Substitutions in a nanobody designed against H-NS/StpA-binding protein 2

An aspartate near the N-terminus, hydrogen-bonded by two binder serines, marked one end of a largely helical site on H-NS/StpA-binding protein 2 from Budviciaceae. The binder was a 124-residue nanobody. Nothing was measured: all structures and binding effects were predicted by a model.

Target sequence: MSDIDYLMMFRKCSNEDSLERLYDKLNYSLSDNGILANMYRAADHRRAELVAGKLFDLGKVPKSIWFQVK

Starting design: QVQLVESGGGLVQPGGSLRLSCVASGFIISTQPYGIIGWFRQAPGKEREGLSLIFTSRSGATSYSDSVKGRFTISRDNAKNTVYLQMNSLKPEDTAVYYCVALLLEDTELDTYWGQGTQVTVSS

Predicted structure:
Amino acid sequence: MSDIDYLMMFRKCSNEDSLERLYDKLNYSLSDNGILANMYRAADHRRAELVAGKLFDLGKVPKSIWFQVK
Amino acid sequence: QVQLVESGGGLVQPGGSLRLSCVASGFIISTQPYGIIGWFRQAPGKEREGLSLIFTSRSGATSYSDSVKGRFTISRDNAKNTVYLQMNSLKPEDTAVYYCVALLLEDTELDTYWGQGTQVTVSS
Repeated sequence: MSDIDYLMMFRKCSNEDSLERLYDKLNYSLSDNGILANMYRAADHRRAELVAGKLFDLGKVPKSIWFQVK
Repeated sequence: QVQLVESGGGLVQPGGSLRLSCVASGFIISTQPYGIIGWFRQAPGKEREGLSLIFTSRSGATSYSDSVKGRFTISRDNAKNTVYLQMNSLKPEDTAVYYCVALLLEDTELDTYWGQGTQVTVSS
């Protein structure tokens, strides 16, 4: 699944600023919703990891962390 | 210097098939852990449209836009450093210039490279 490939790209980013710059460039470059859905999911996952200061497997971010994102 | 060269375009009747090739030079596809190669098209008077992508990672994961899903198939041949787009069941609305694009991540910076394009014309 392409979510993990996007997540591995976003995991190069150690802070929200570099993450959001990469996200914006991918979103601009890949402008099709069907192509971008997995990218959006991976970006949200990485935002949660940065908030928590730790890595999670896809689909395993605790609900309490999601309340802190954004 | 990164280059992408498309080939395989041409004139075809509705319902026909074409296979586009994108030959990469200046980088080796299979050695890119954080890259995407994709196909886009642009018809006269329309916005550029993303069609399909394939990751350069070992997973080789693919994605398709709804407009081509089930008709087009992206693939790669690492030995030839080439990405393909197999286009079946072609329709007049598929008429466009088709571009190969590479998105290569260096650290946190995403570099974008476009081919010159190849014309596909589907007409009865």

Numbering runs sequentially along each chain, not by an antibody scheme. All substitutions were in the binder, each made on the best design so far, called the current lead.

Trial 1 combined S59G, L105F and T108F. In CDR2, Ser59 hydrogen-bonded to target Asp5; in CDR3, Leu105 touched target Met9, Lys12 and Leu22, and Thr108 touched target Cys13 and Ser18. The predicted effect on binding was strongly unfavorable. No reliable complex emerged, perhaps because two rings crowded the helices while glycine gave up a hydrogen bond.

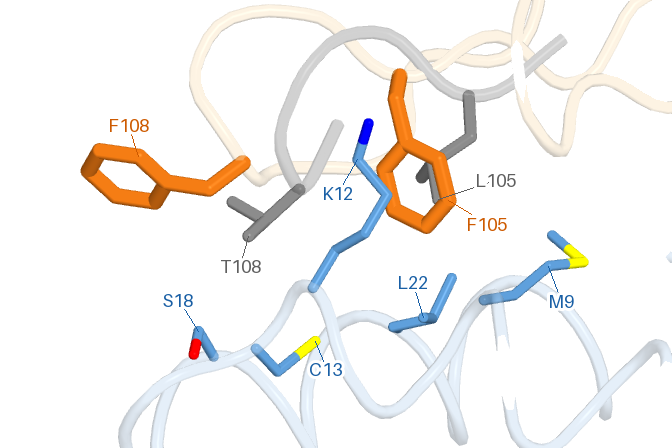
L105F and T108F near target Met9, Lys12, Cys13, Ser18 and Leu22, with old side chains gray, new ones orange and target residues blue. These views use one predicted model apiece and draw its polar contacts as dashes; the text counts only contacts that most of the models share.

Trial 2 paired S57T with E109W. Ser57 in CDR2 hydrogen-bonded to target Asp5, whereas Glu109 in CDR3 had no stable contact. In summary, the prediction was a large setback. The binding mode became uncertain; threonine's extra methyl may have misaligned the hydroxyl, though its effect was not isolated.

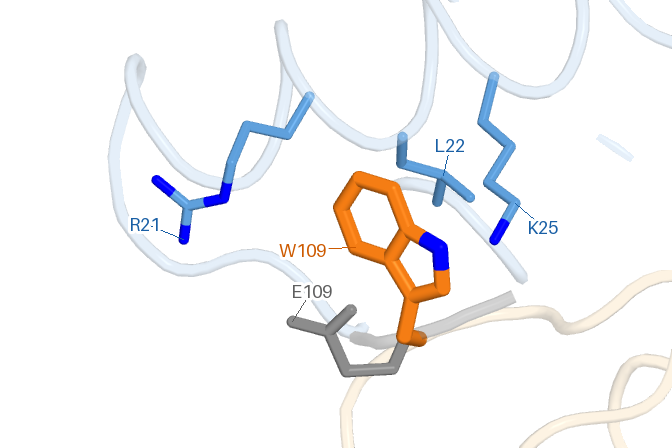
E109W overlaid on the earlier pose, near target Arg21, Leu22 and Lys25.

Trial 3 introduced F55N, A61N and L103F. In CDR2, Phe55 lay against target Ser2, Asp5 and Tyr6, and Ala61 against target Ser2; Leu103 in CDR3 met target Ser29 and Leu30. So altered, the binder was expected to grip far more loosely than the current lead. It could not be placed reliably, possibly because asparagine could not replace the broad aromatic face at position 55.

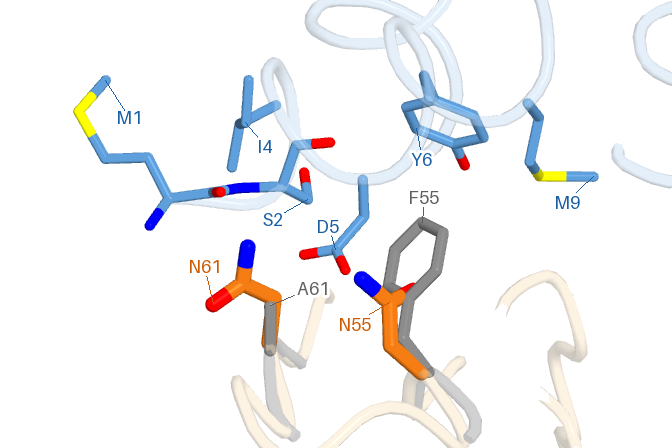
F55N and A61N overlaid on the earlier pose, near target Ser2, Asp5 and Tyr6.

Trial 4 made I36M and E109W. Ile36 in CDR1 touched target Met9, and binder Glu109 lacked a steady partner. In this variant, modelled recognition of the target was much poorer. No dependable structure resulted, and the contacts did not explain the loss.

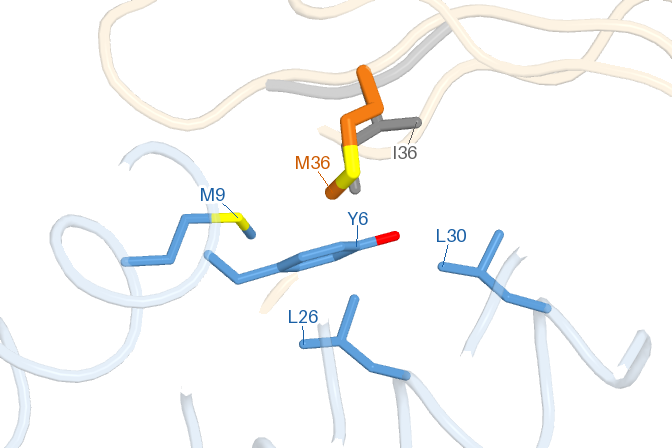
I36M overlaid on the earlier pose, near target Tyr6, Met9 and Leu30.

Trial 5 joined Y34F with L103F. Tyr34 in CDR1 rested on target Met8, Met9 and Lys12, and binder Leu103 on target Ser29 and Leu30. Predicted affinity worsened sharply. The interface was unresolved, and the recurrence of L103F in a second loss suggested, without proving, that a ring was too bulky there.

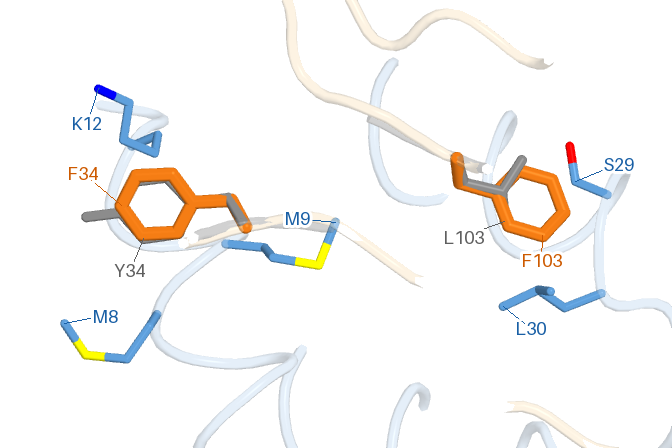
Y34F and L103F overlaid on the earlier pose, near target Met9, Lys12 and Leu30.

Trial 6 comprised Y34S, E109W and T112I. Binder Tyr34 covered target Met8, Met9 and Lys12; in CDR3, Glu109 had no lasting contact and Thr112 grazed target Lys25 and Ser29. On this prediction, the substitutions would make binding stronger, and all three entered the current lead.

Binder Trp109 now lay against target Arg21 and binder Ile112 against target Lys25, while binder Ser34 only brushed target Met9 and Lys12. Binder Thr108 gained backbone and side-chain hydrogen bonds to target Arg21, and binder Leu103 lost target Ser29. Aromatic and aliphatic groups suit long basic side chains, so the new packing plausibly outweighed what was lost, although no substitution could be credited alone.

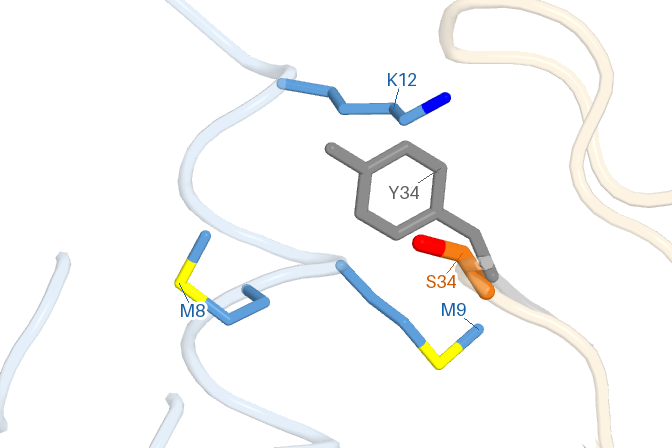
Y34S near target Met8, Met9 and Lys12.

Trial 7 tested L53D and T108I. Leu53 in CDR2 touched target Leu30 and Ile35; binder Thr108 touched target Lys12, Cys13 and Ser18 and bonded to Arg21. The computed effect was highly unfavorable. No credible complex formed, probably because a charge faced hydrophobic residues, isoleucine lacked threonine's hydroxyl, or both.

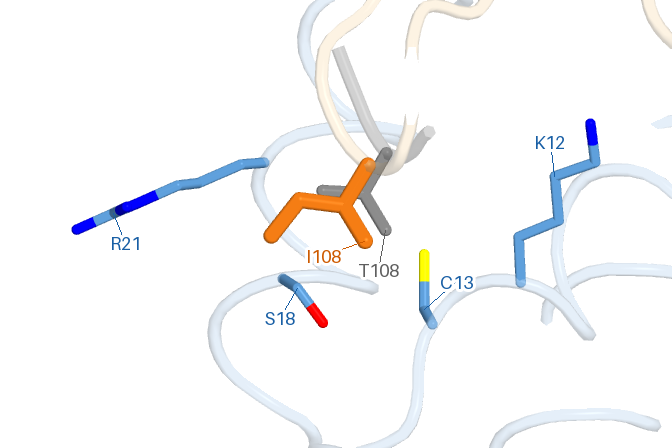
T108I near target Lys12, Cys13, Ser18 and Arg21.

Trial 8 applied I36V and T108S. Binder Ile36 by then contacted target Tyr6 and Met9, while binder Thr108 spanned target Lys12, Cys13, Ser18 and Arg21. The pair amounted to a major predicted setback. Its placement was uncertain; each side chain had lost just one carbon, suggesting that close fit mattered at one position or both.

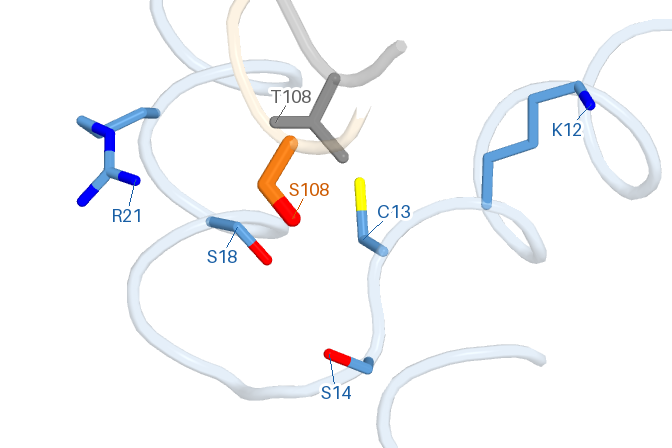
T108S near target Cys13, Ser18 and Arg21.

Trial 9 brought L105D and D107Q into CDR3, where Leu105 nestled against target Met9, Lys12 and Leu22, and Asp107 skimmed target Lys12. The resulting binder was expected to hold much more loosely than the current lead. No trustworthy geometry emerged; burying a carboxylate beside methionine and leucine was a likely cost.

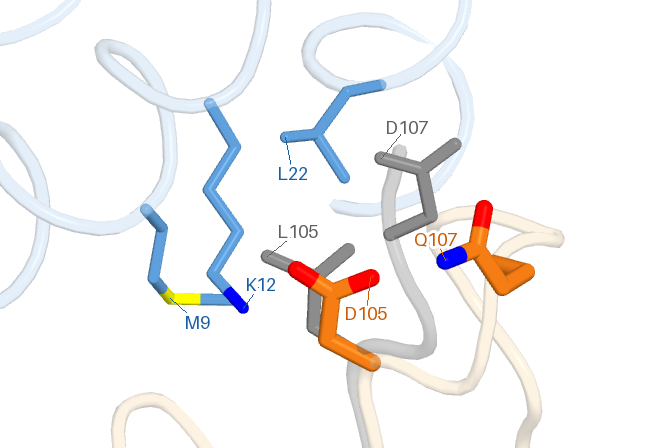
L105D and D107Q overlaid on the earlier pose, near target Met9, Lys12 and Leu22.

Trial 10 combined A61H and T108E. Binder Ala61 touched target Ser2, and binder Thr108 bonded to target Arg21 beside Lys12, Cys13 and Ser18. Predicted recognition in this variant was far poorer. Binder His61 nevertheless met target Met1 and Ser2, bonding to the Met1 backbone and Asp5, while binder Glu108 bonded to target Ser18 and the Ser14 backbone. These gains may not have repaid the lost bonds to target Arg21.

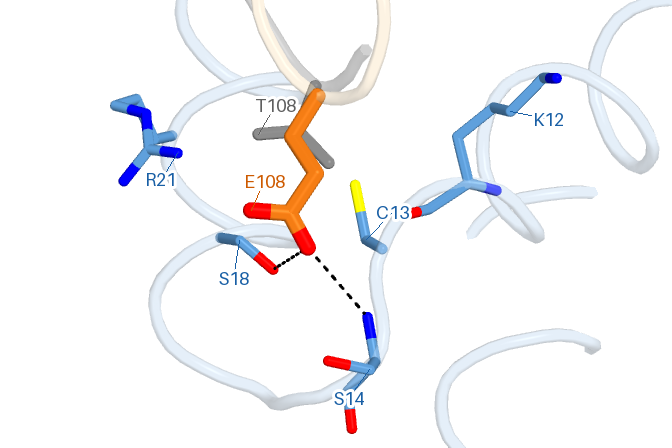
T108E near target Ser14, Ser18 and Arg21.

Trial 11 made T108E and W109S, replacing two binder residues that engaged target Arg21. Computed affinity worsened. Binder Glu108 touched target Cys13 and bonded to Ser14, while binder Ser109 found no stable partner. Release of target Arg21 was again a plausible cause.

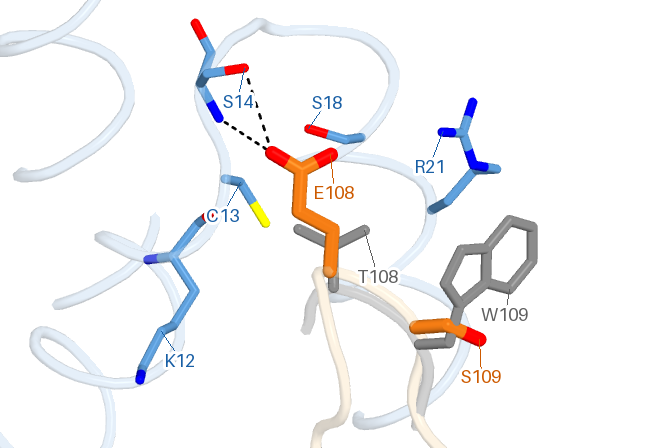
T108E and W109S near target Cys13, Ser14 and Arg21.

Trial 12 paired L53F with L110A. Binder Leu53 met target Leu30 and Ile35, and Leu110 in CDR3 met target Leu22, Lys25 and Leu26. By this prediction, binding would be much weaker. The new contacts could not be assigned; alanine may have left a cavity, or phenylalanine may have overfilled its space.

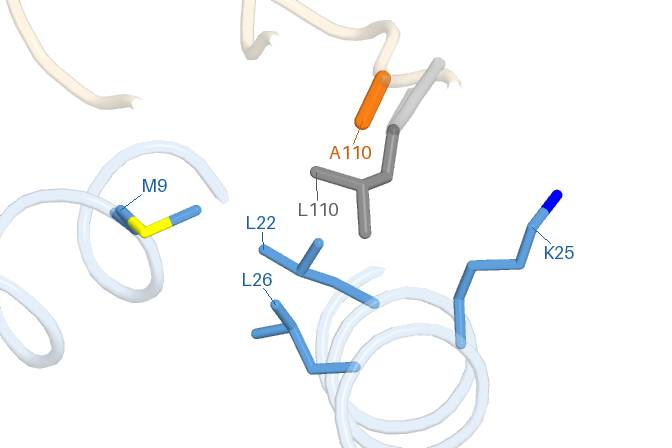
L110A overlaid on the earlier pose, near target Leu22, Lys25 and Leu26.

Trial 13 introduced R58E and A61S in CDR2, where Arg58 had no persistent contact and Ala61 touched target Ser2. The predicted effect was favorable, and both joined the current lead. Binder Ser61 kept its contact and hydrogen-bonded to target Asp5 and the Met1 backbone, while binder Glu58 remained unengaged. A small hydroxyl seemed to suit this polar corner, though the charge reversal may also have contributed.

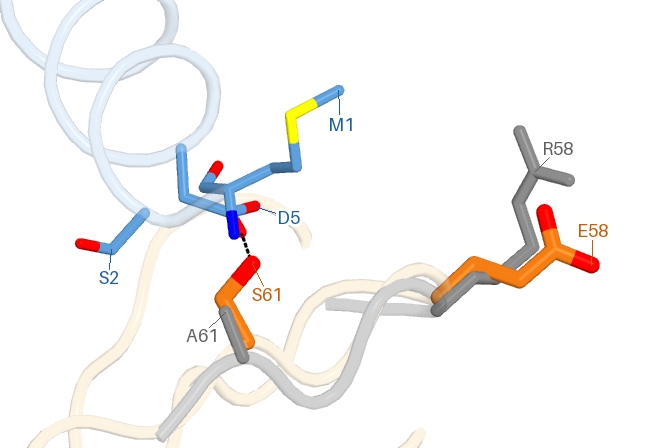
A61S and R58E with target Met1, Ser2 and Asp5.

Trial 14 tested S57D and L105F. Binder Ser57 bonded to target Asp5, and binder Leu105 touched target Met9, Lys12 and Leu22. Overall, the model indicated a severe setback. No reliable arrangement was found, consistent with repulsion between aspartates, crowding by the ring, or both.

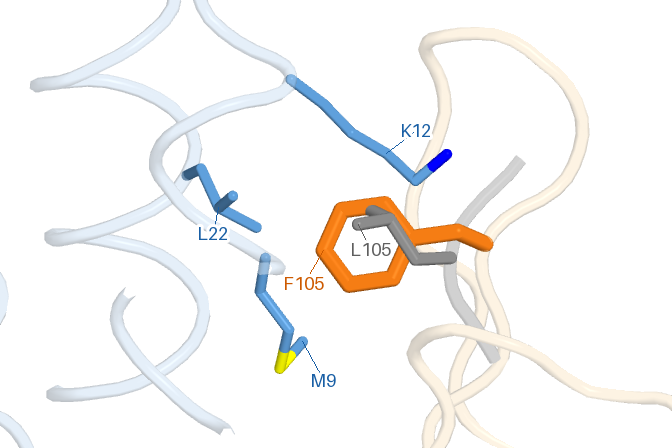
L105F overlaid on the earlier pose, near target Met9, Lys12 and Leu22.

Trial 15 applied F55I and L110I. Binder Phe55 covered target Ser2, Asp5 and Tyr6, and binder Leu110 lay by target Lys25 and Leu26. With these substitutions, the expected grip was far looser than the current lead's. The complex was poorly defined; since both positions stayed hydrophobic, shape probably mattered.

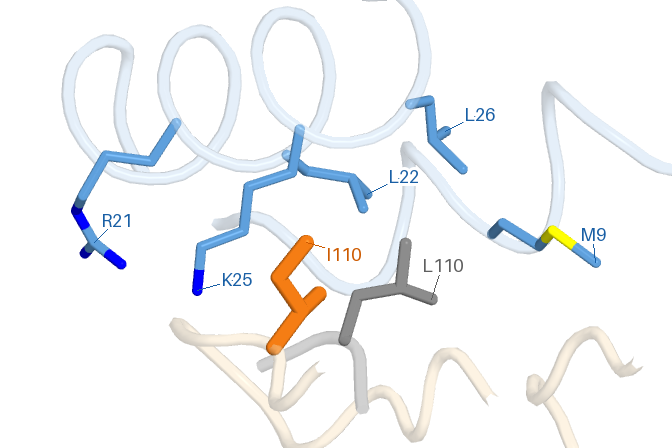
L110I near target Leu22, Lys25 and Leu26.

Trial 16 combined I36M and L53V. Binder Ile36 touched target Tyr6 and Met9, and binder Leu53 touched target Leu30 and Ile35. In this variant, modelled recognition was better, and it became the current lead.

Binder Met36 kept both contacts and reached target Leu30, while binder Val53 retained only target Ile35. In the binder framework, Ser63 gained a hydrogen bond to target Ser2 and contact with target Ile35, Ser65 bonded to target Asp32, and Gly50 lost its backbone bond to target Asn33. The longer and shorter side chains may have complemented each other. I36M and E109W, both now retained, had fared badly together in trial 4, suggesting that their value depended on the surrounding residues.

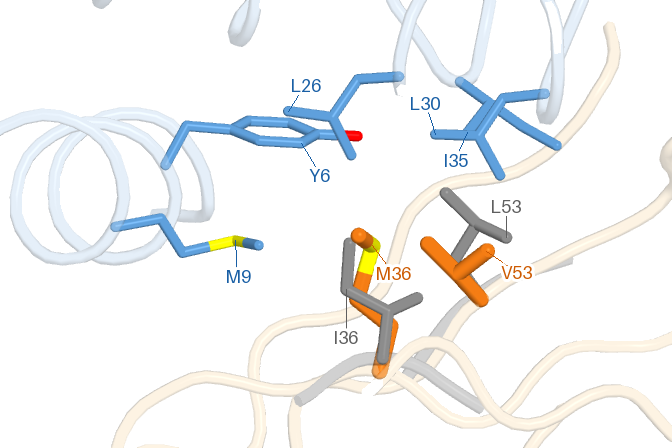
I36M and L53V near target Tyr6, Met9, Leu30 and Ile35.

The best design carried Y34S, I36M, L53V, R58E, A61S, E109W and T112I, and was predicted to bind far better than the start, with a confidently modelled interface.

Final design: QVQLVESGGGLVQPGGSLRLSCVASGFIISTQPSGMIGWFRQAPGKEREGLSVIFTSESGSTSYSDSVKGRFTISRDNAKNTVYLQMNSLKPEDTAVYYCVALLLEDTWLDIYWGQGTQVTVSS

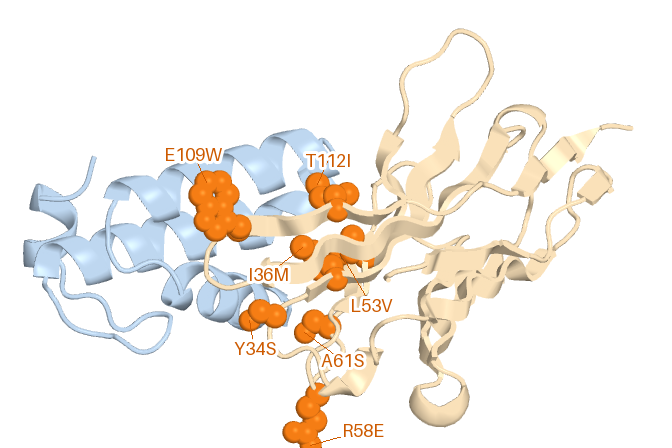
The final complex, with the target pale blue, the binder pale orange and side chains differing from the start as orange spheres.

The predictions favored small hydroxyl residues at binder positions 57, 59 and 61 around target Asp5, with binder Phe55 against target Tyr6. Across the target's hydrophobic patch of Met9, Leu22, Leu26, Leu30 and Ile35, they favored binder Met36 with Val53 and leucines at 103, 105 and 110, alongside the untested framework Phe40. Target Arg21 was best served by binder Thr108 and Trp109, and target Lys25 by binder Ile112. Although substitutions were only tried in combination, the predictions argued against aspartate at binder positions 53, 57 and 105, phenylalanine at 53, 103 and 105, and replacing binder Phe55, Thr108 or Leu110.